# Designing a minibinder against a Roadblock/LAMTOR2 domain

The target is a Roadblock/LAMTOR2 domain-containing protein from Pseudomonadota, and the sequence used here may be just one domain of it. The binder is a helical miniprotein of 63 residues.

Target sequence: MNDIDIAALDRSVESVRSFLKEGLITTDIWNRRDGLSLAGINQQPAAVALFNQITDALEEAYRATEFPPLNRFYMLDLETDKTMLIIRHSKEMLQGIMLDTTKTNLGMLLSVVLPRALDDVAKACR

Starting binder: SDEDDEEMAEALLAYLVKLGEDPNATDEDIEEAYELAKDFASDDERERVVEVFKAALKKKAQQ

Predicted structure:
């Protein structure tokens, strides 16, 4: 049985909010096997289900080719000034972060927030 | 917690150094990272945050 430190997941989510402030719209950290969000802010079950399916499709598409497999994350530029960042923390743990693009510094997101989130969740799931 | 704040400040200081060396970074990028670093920095770190910010702007100006 994998031990997951839920309090540590909550602290990681709070760090994400602290960096992103008003740019953060939602985040969920979920177990991809069952789609249940373990931690988050303004949690969105429908978004979890959607991006669970999209991540499965991306991984299958990459496996069907000789391209390098999907690794740590992907991003989607969405209409209405939204950005969706999906993080693959592990084979079983995903995180989605929905952002207001007009209030988000992408350099800070990718160079500071993303590496911190990866490290935080890896430690929580030891 | 205070330890979490110090870790976030350190990450932002490292990012500030990178911004000063990035030809594509703007002064606004550097200023935004600086303001956020101040939010997390303790009183003991305040002078260091200012020094790193000034160094980043100086390196940017050399480009």
């Amino acid at each position: 049985m994998n031990d997951i430190d839920i309090a540590a997941l909550d602290r990681s989510v709070e760090s994400v909010r602290s960096f992103l402030k008003e740019g953060l719209i939602t985040t969920d950290i979920w177990n991809r096997r069952d789609g249940l969000s373990l931690a988050g802010i303004n949690q969105q079950p429908a978004a979890v289900a959607l991006f669970n399916q999209i991540t499965d499709a991306l991984e299958e598409a990459y496996r069907a080719t000789e391209f390098p497999p999907l690794n740590r994350f992907y991003m989607l530029d969405l209409e209405t000034d939204k950005t969706m960042l999906i993080i693959r923390h592990s084979k079983e743990m995903l995180q989605g972060i929905m952002l207001d693009t007009t209030k988000t510094n992408l350099g800070m997101l990718l160079s500071v927030v993303l590496p911190r989130a990866l490290d935080d969740v890896a430690k929580a799931c030891r | 917690s205070d330890e979490d704040d110090e870790e976030m400040a350190e990450a932002l200081l490292a990012y500030l150094v990178k911004l000063g060396e990035d030809p594509n970074a703007t002064d606004e990028d550097i200023e935004e990272a600086y303001e956020l670093a101040k939010d997390f920095a303790s009183d003991d770190e305040r002078e260091r945050v200012v020094e790193v910010f000034k160094a980043a702007l100086k390196k940017k100006a050399q480009q």

The site on the target comprises Ser15, Ser18, Phe19, Gly107, Met108, Ser111, Val112 and Arg116 in helices, with Lys21 and Asn105 in loops.

Every structure and every shift in binding described here is a computed prediction, untested by experiment. Each mutant is made from, and compared with, the best design so far. That is initially the starting binder, which the modelling cannot place reliably on the target, so its residues have no known contacts.

## Ala11 to Ile and Asp29 to Leu

The first mutant adds hydrophobic bulk at binder position 11, in helix 1, and position 29, in helix 2. It underperforms in silico and remains unplaced, so both changes are dropped.

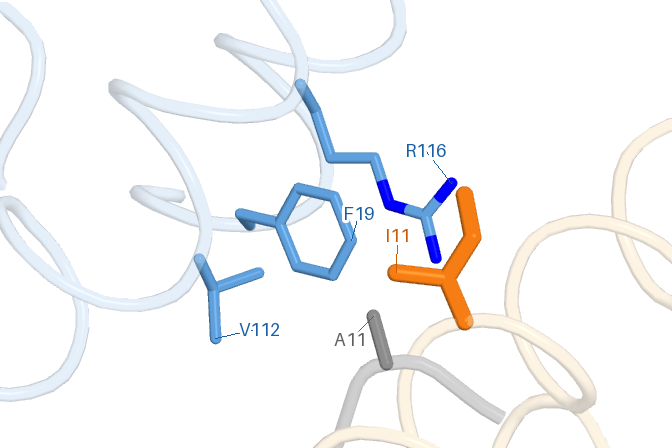
Ala11 to Ile is shown with target Phe19, Val112 and Arg116, with the old side chain gray, the new one orange and target residues blue. Here and below, any dashes link polar atoms that lie close in one sampled model; only those that persist from model to model count as bonds in the text.

## Asp4 to Glu

This change lengthens an acidic side chain near the start of the binder's helix 1. Predicted affinity holds about level. No binding mode emerges, and Asp4 stays.

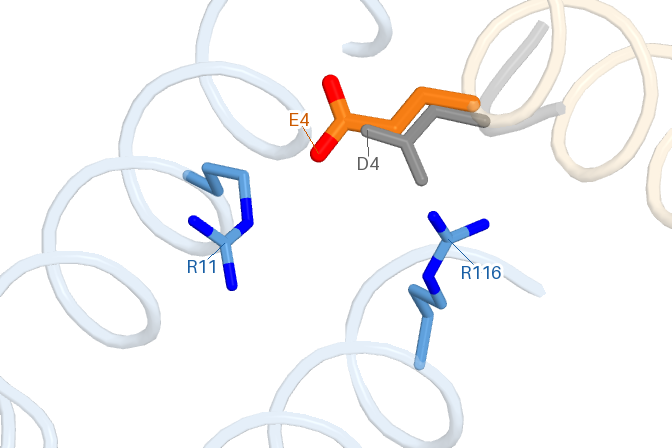
Asp4 to Glu is shown with target Arg11 and Arg116.

## Ala11 to Val

Binder Ala11 becomes a small, branched hydrophobic residue. Computed binding hardly moves, the binder's position is still uncertain, and the change is not kept.

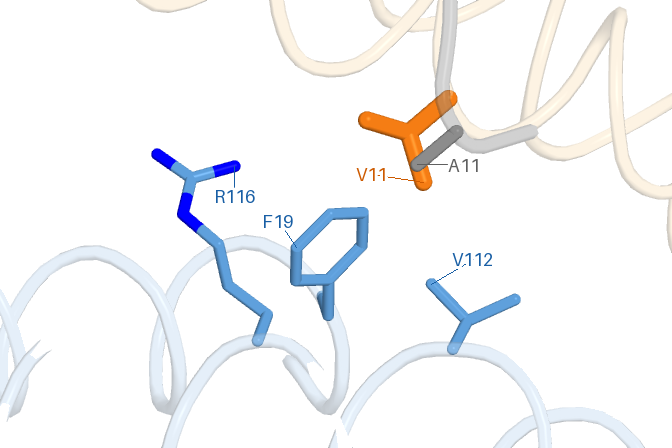
Ala11 to Val is shown with target Phe19, Val112 and Arg116.

## Met8 to Leu and Asp29 to Thr

The binder trades a flexible methionine in helix 1 for leucine and loses a charge in helix 2. Together these changes are expected to hurt. There is no dependable complex to explain why, and both are discarded.

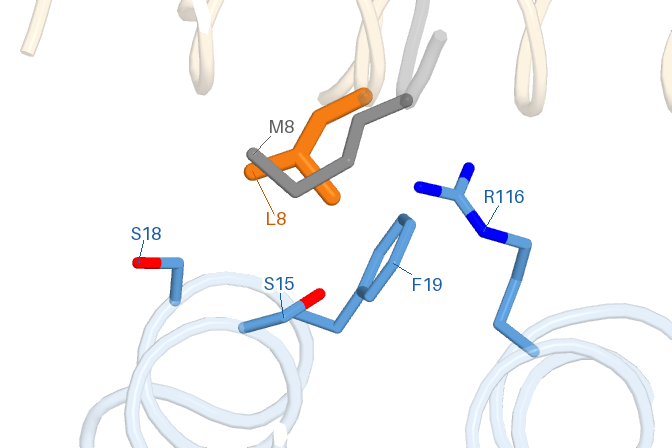
Met8 to Leu is shown with target Ser15, Ser18, Phe19 and Arg116.

## Leu12 to Val and Asp29 to Ser

Both binder side chains shrink, one in each helix. The mutant scores about level with the starting binder and is set aside. As neither design docks convincingly, the tie says little about what these positions need.

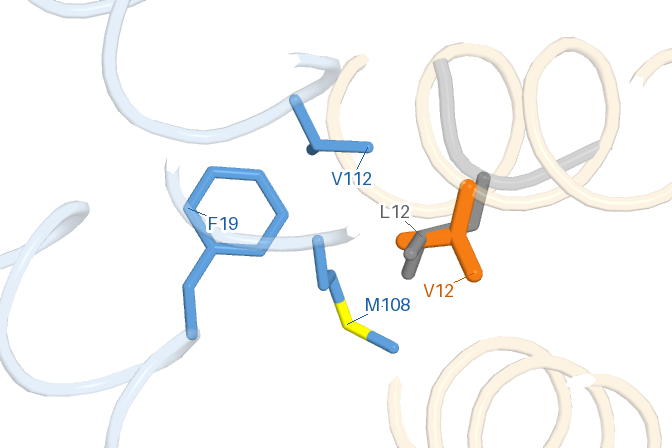
Leu12 to Val is shown with target Phe19, Met108 and Val112.

## Ala11 to Pro and Ala33 to Met

Proline enters the binder's helix 1 and methionine enters helix 2. Predicted affinity falls, and the pair is rejected. Proline lacks the backbone NH that a helix relies on, a plausible cause, though no trustworthy structure confirms it.

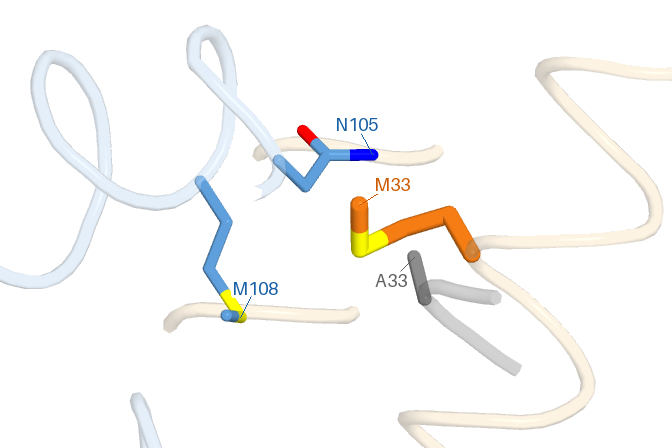
Ala33 to Met is shown with target Asn105 and Met108.

## Ala11 to Tyr and Glu32 to Val

This mutant puts an aromatic ring on the binder's helix 1 and swaps an acid for a hydrophobic group on helix 2. It scores below the starting binder. Its placement is unresolved, and neither change is retained.

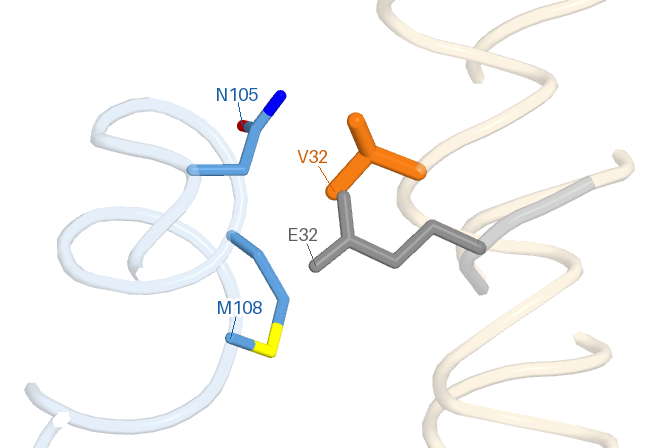
Glu32 to Val is shown with target Asn105 and Met108.

## Asp39 to Tyr and Phe40 to Tyr

Two neighbours in the binder's helix 2 become tyrosines, removing a charge and adding hydroxyls. Computed binding goes down, with no credible contacts to account for it. The original residues stay.

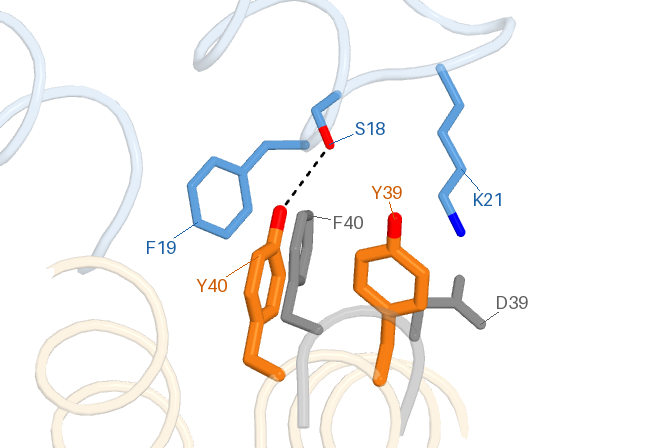
Phe40 to Tyr and Asp39 to Tyr are shown with target Ser18, Phe19 and Lys21.

## Asp4 to Glu and Glu7 to Met

The longer acid at binder position 4 returns, now with a methionine one helical turn away. The mutant underperforms in silico, stays unplaced and is dropped. Glu4 alone made little difference, so Met7 is the likelier culprit.

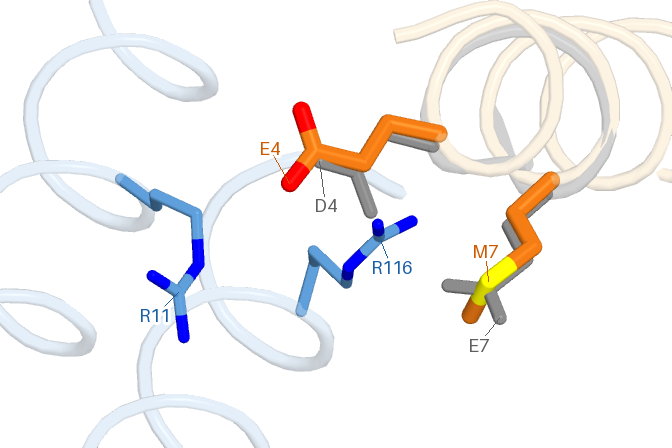
Asp4 to Glu and Glu7 to Met are shown with target Arg11 and Arg116.

## Phe40 to Arg

An aromatic ring in the binder's helix 2 gives way to a long, positive side chain. This is expected to hurt, so Phe40 stays. The loss belongs to this single change, but without a settled complex its cause is unclear.

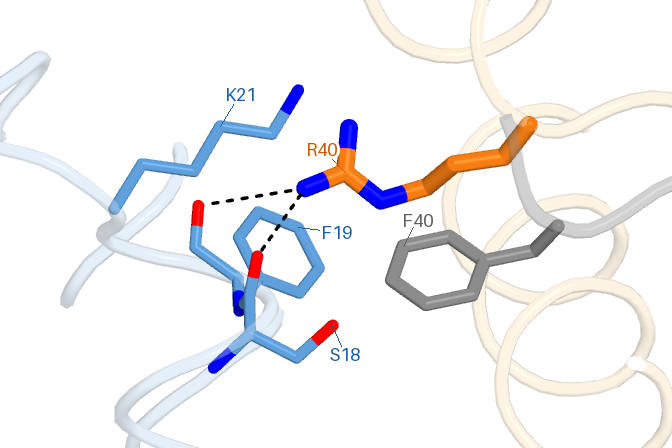
Phe40 to Arg is shown with target Ser18, Phe19 and Lys21.

## Glu7 to Lys and Met8 to Leu

In helix 1, the binder's charge at position 7 is reversed and leucine is tried again at position 8. Predicted affinity falls and no clear binding mode appears. Both changes are abandoned.

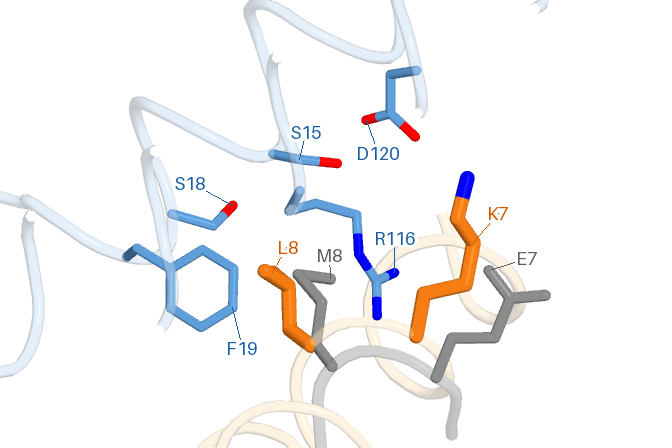
Met8 to Leu and Glu7 to Lys are shown with target Ser15, Ser18, Phe19, Arg116 and Asp120.

## Met8 to Lys

Binder Met8, which has no established contacts, becomes a similarly long residue with a charged tip. Computed binding goes up sharply, and this mutant becomes the best design so far.

The binder now takes a well-defined position. Lys8 lies against target Ser15, Phe19 and Arg116 and hydrogen-bonds to Ser18. Its hydrocarbon stem probably supplies packing while its amine anchors it to the serine. Methionine and leucine offer no such donor, which may be why neither settled the complex.

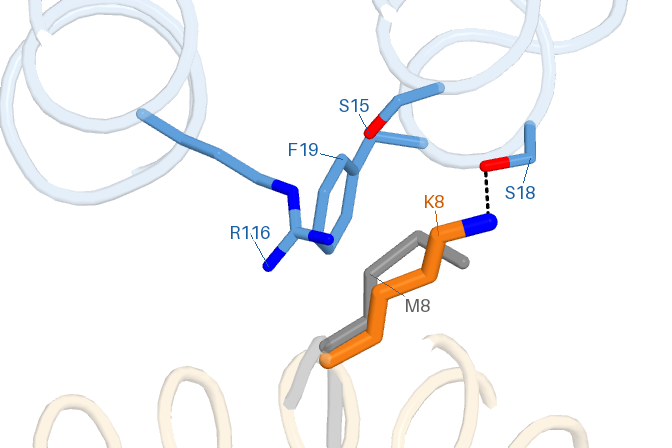
Met8 to Lys is shown with target Ser15, Ser18, Phe19 and Arg116.

## Asp4 to Glu and Ala11 to Glu

Two glutamates enter helix 1 of the Lys8 design, where binder Asp4 only grazes target Arg116 and Ala11 only grazes Val112. Predicted affinity is essentially unchanged, and the pair is not adopted.

Glu4 forms a salt bridge with target Arg11, and Glu11 forms one with Arg116. Such bridges may gain little because their charges are already well accommodated by water.

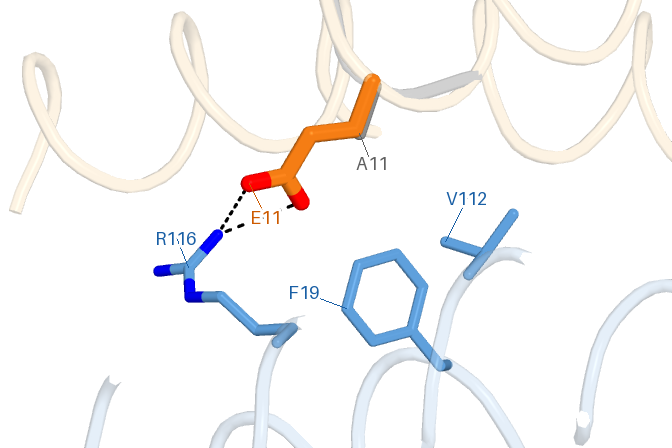
Ala11 to Glu is shown with target Phe19, Val112 and Arg116.

## Glu7 to Pro and Phe40 to Leu

Binder Glu7 makes a salt bridge with target Arg116, while Phe40 rests against Ser18 and Phe19. With proline and leucine in their places, the mutant scores far below the best design so far and is discarded.

The defined binding mode disappears. Proline could distort helix 1 as well as removing the bridge, and leucine may cover target Phe19 less well than a ring does. Their effects cannot be separated.

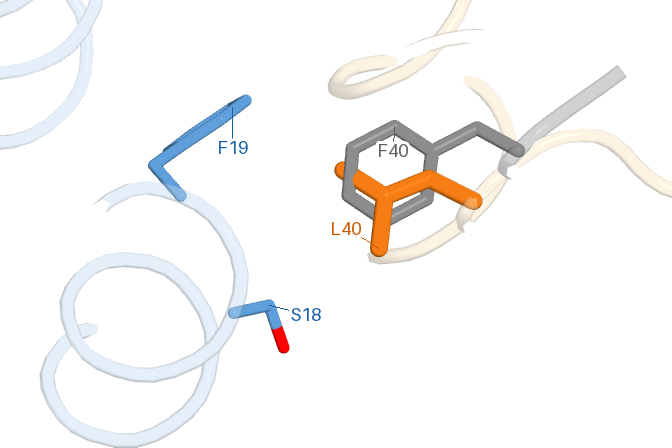
Phe40 to Leu is shown with target Ser18 and Phe19.

## Glu32 to Gln and Ala33 to Ile

In helix 2, binder Glu32 hydrogen-bonds to target Asn105, and Ala33 just brushes Met108. One loses its charge and the other grows. The mutant outperforms the Lys8 design in silico, and both changes are carried forward.

Gln32 keeps the bond to Asn105, and Ile33 now sits against Met108, although binder Lys8 no longer leans on Arg116. A neutral amide beside fuller hydrophobic contact plausibly suits this uncharged patch, but neither change is tested alone. The earlier methionine at position 33 came with a proline, so it is no fair comparison.

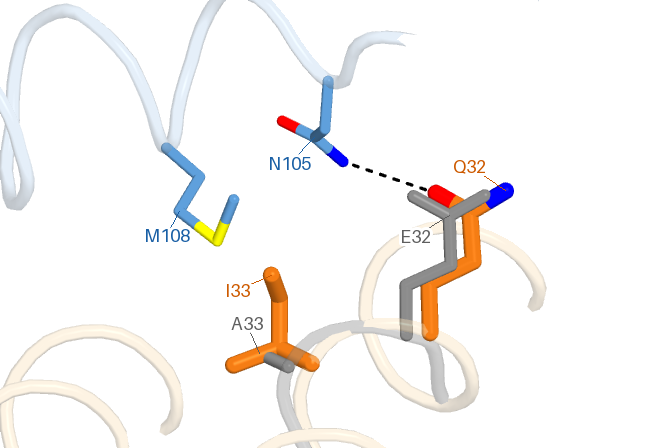
Glu32 to Gln and Ala33 to Ile are shown with target Asn105 and Met108.

## Glu6 to Asp and Glu7 to Asn

Two helix 1 side chains are shortened. Binder Glu6 has no lasting target contact, and Glu7 by now makes only a marginal one with Arg116. Predicted affinity rises, making this mutant the best design so far.

Asn7 hydrogen-bonds to target Arg116, while Asp6 still has no steady partner. The shorter amide may meet the arginine with better geometry, though an indirect contribution from Asp6 cannot be excluded.

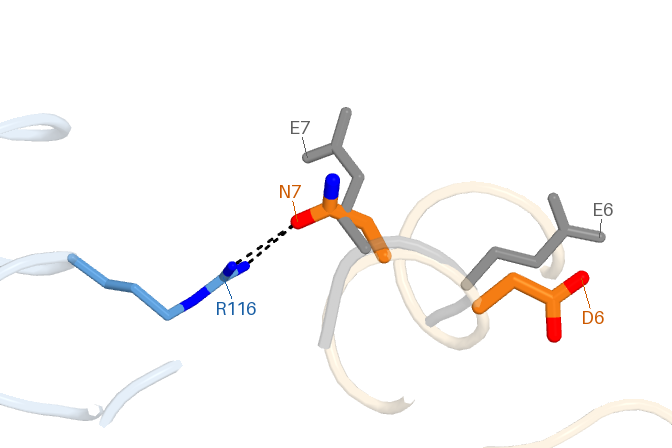
Glu7 to Asn and Glu6 to Asp are shown with target Arg116.

## Asn7 to Lys and Leu12 to Pro

Lysine replaces binder Asn7, the partner of target Arg116, and proline replaces Leu12, which nestles among Phe19, Met108 and Val112. Computed binding goes down steeply, and neither change is kept.

The binder can no longer be placed reliably. Lysine may repel the arginine, while proline probably disrupts both helix 1 and its hydrophobic contact. Either could be responsible.

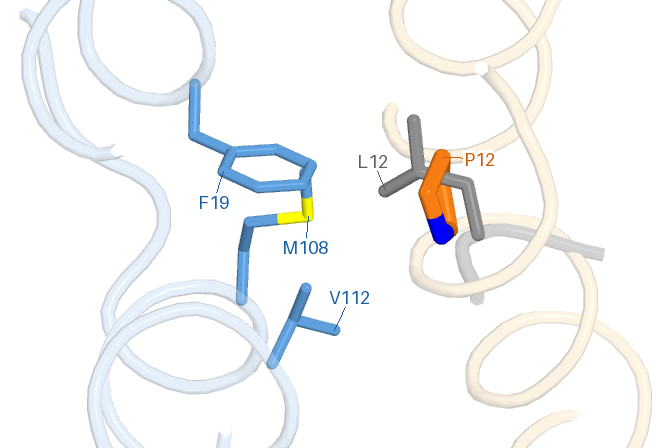
Leu12 to Pro is shown with target Phe19, Met108 and Val112.

## Tyr15 to Phe and Phe40 to Met

Binder Tyr15 lies across target Gly107, Met108, Ser111 and Val112 and hydrogen-bonds to the backbone of Gly107 and Met108. Phe40 covers Ser18 and Phe19. Removing the first residue's hydroxyl and the second's ring is expected to hurt greatly, and the mutant is rejected.

The modelled complex again becomes uncertain. Phenylalanine cannot make tyrosine's side-chain hydrogen bonds, and methionine lacks a flat aromatic face, so both losses may matter.

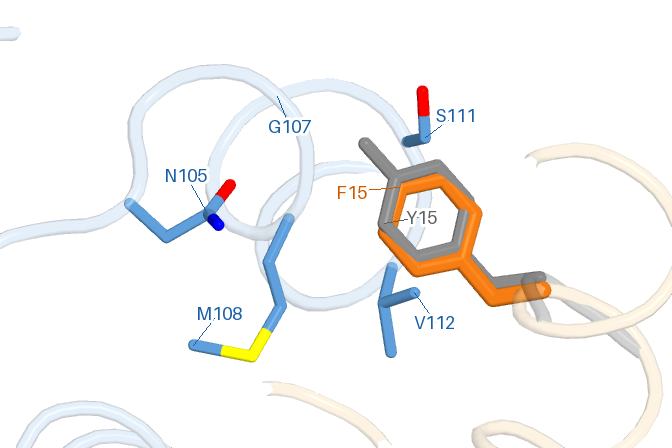
Tyr15 to Phe, with the mutant laid onto the earlier design's pose, is shown with target Asn105, Gly107, Met108, Ser111 and Val112.

## The final design

The best design overall carries Glu6 to Asp, Glu7 to Asn, Met8 to Lys, Glu32 to Gln and Ala33 to Ile. It far outperforms the starting binder in silico, and its interface is predicted with confidence.

Final binder: SDEDDDNKAEALLAYLVKLGEDPNATDEDIEQIYELAKDFASDDERERVVEVFKAALKKKAQQ

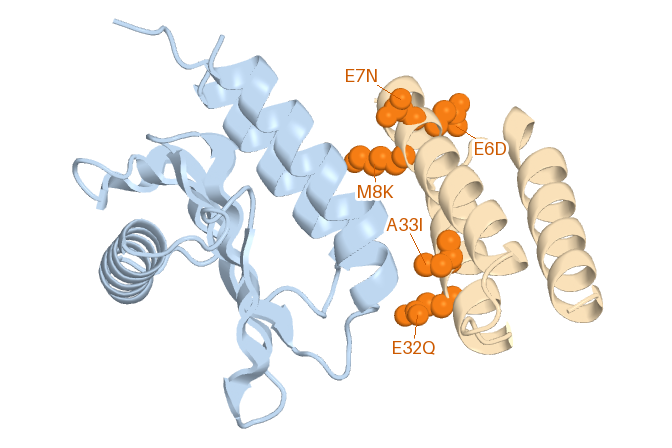
The whole final complex is shown with the target pale blue, the binder pale orange and the side chains that differ from the start as orange spheres.

## What this target wants from a binder

The predictions favor hydrophobic cover over target Phe19, Met108 and Val112, supplied between them by binder Leu12, Tyr15, Ile33, Leu36 and Phe40. Tyr15 also brings a hydroxyl to the target backbone. Position 40 appears to prefer phenylalanine, since every mutant replacing it loses predicted affinity, although most carry a second change.

Around this patch, the predictions favor well-placed polar groups. The clearest case is binder Lys8, whose long side chain runs past target Phe19 and bonds to Ser18. The amides of binder Asn7 and Gln32 meet target Arg116 and Asn105, and binder Asp39 forms a salt bridge with target Lys21.

The computed results argue against proline in helix 1, a purely hydrophobic residue at position 8 and, more tentatively, lysine or methionine at position 7. Extra salt bridges from positions 4 and 11 bring no predicted gain.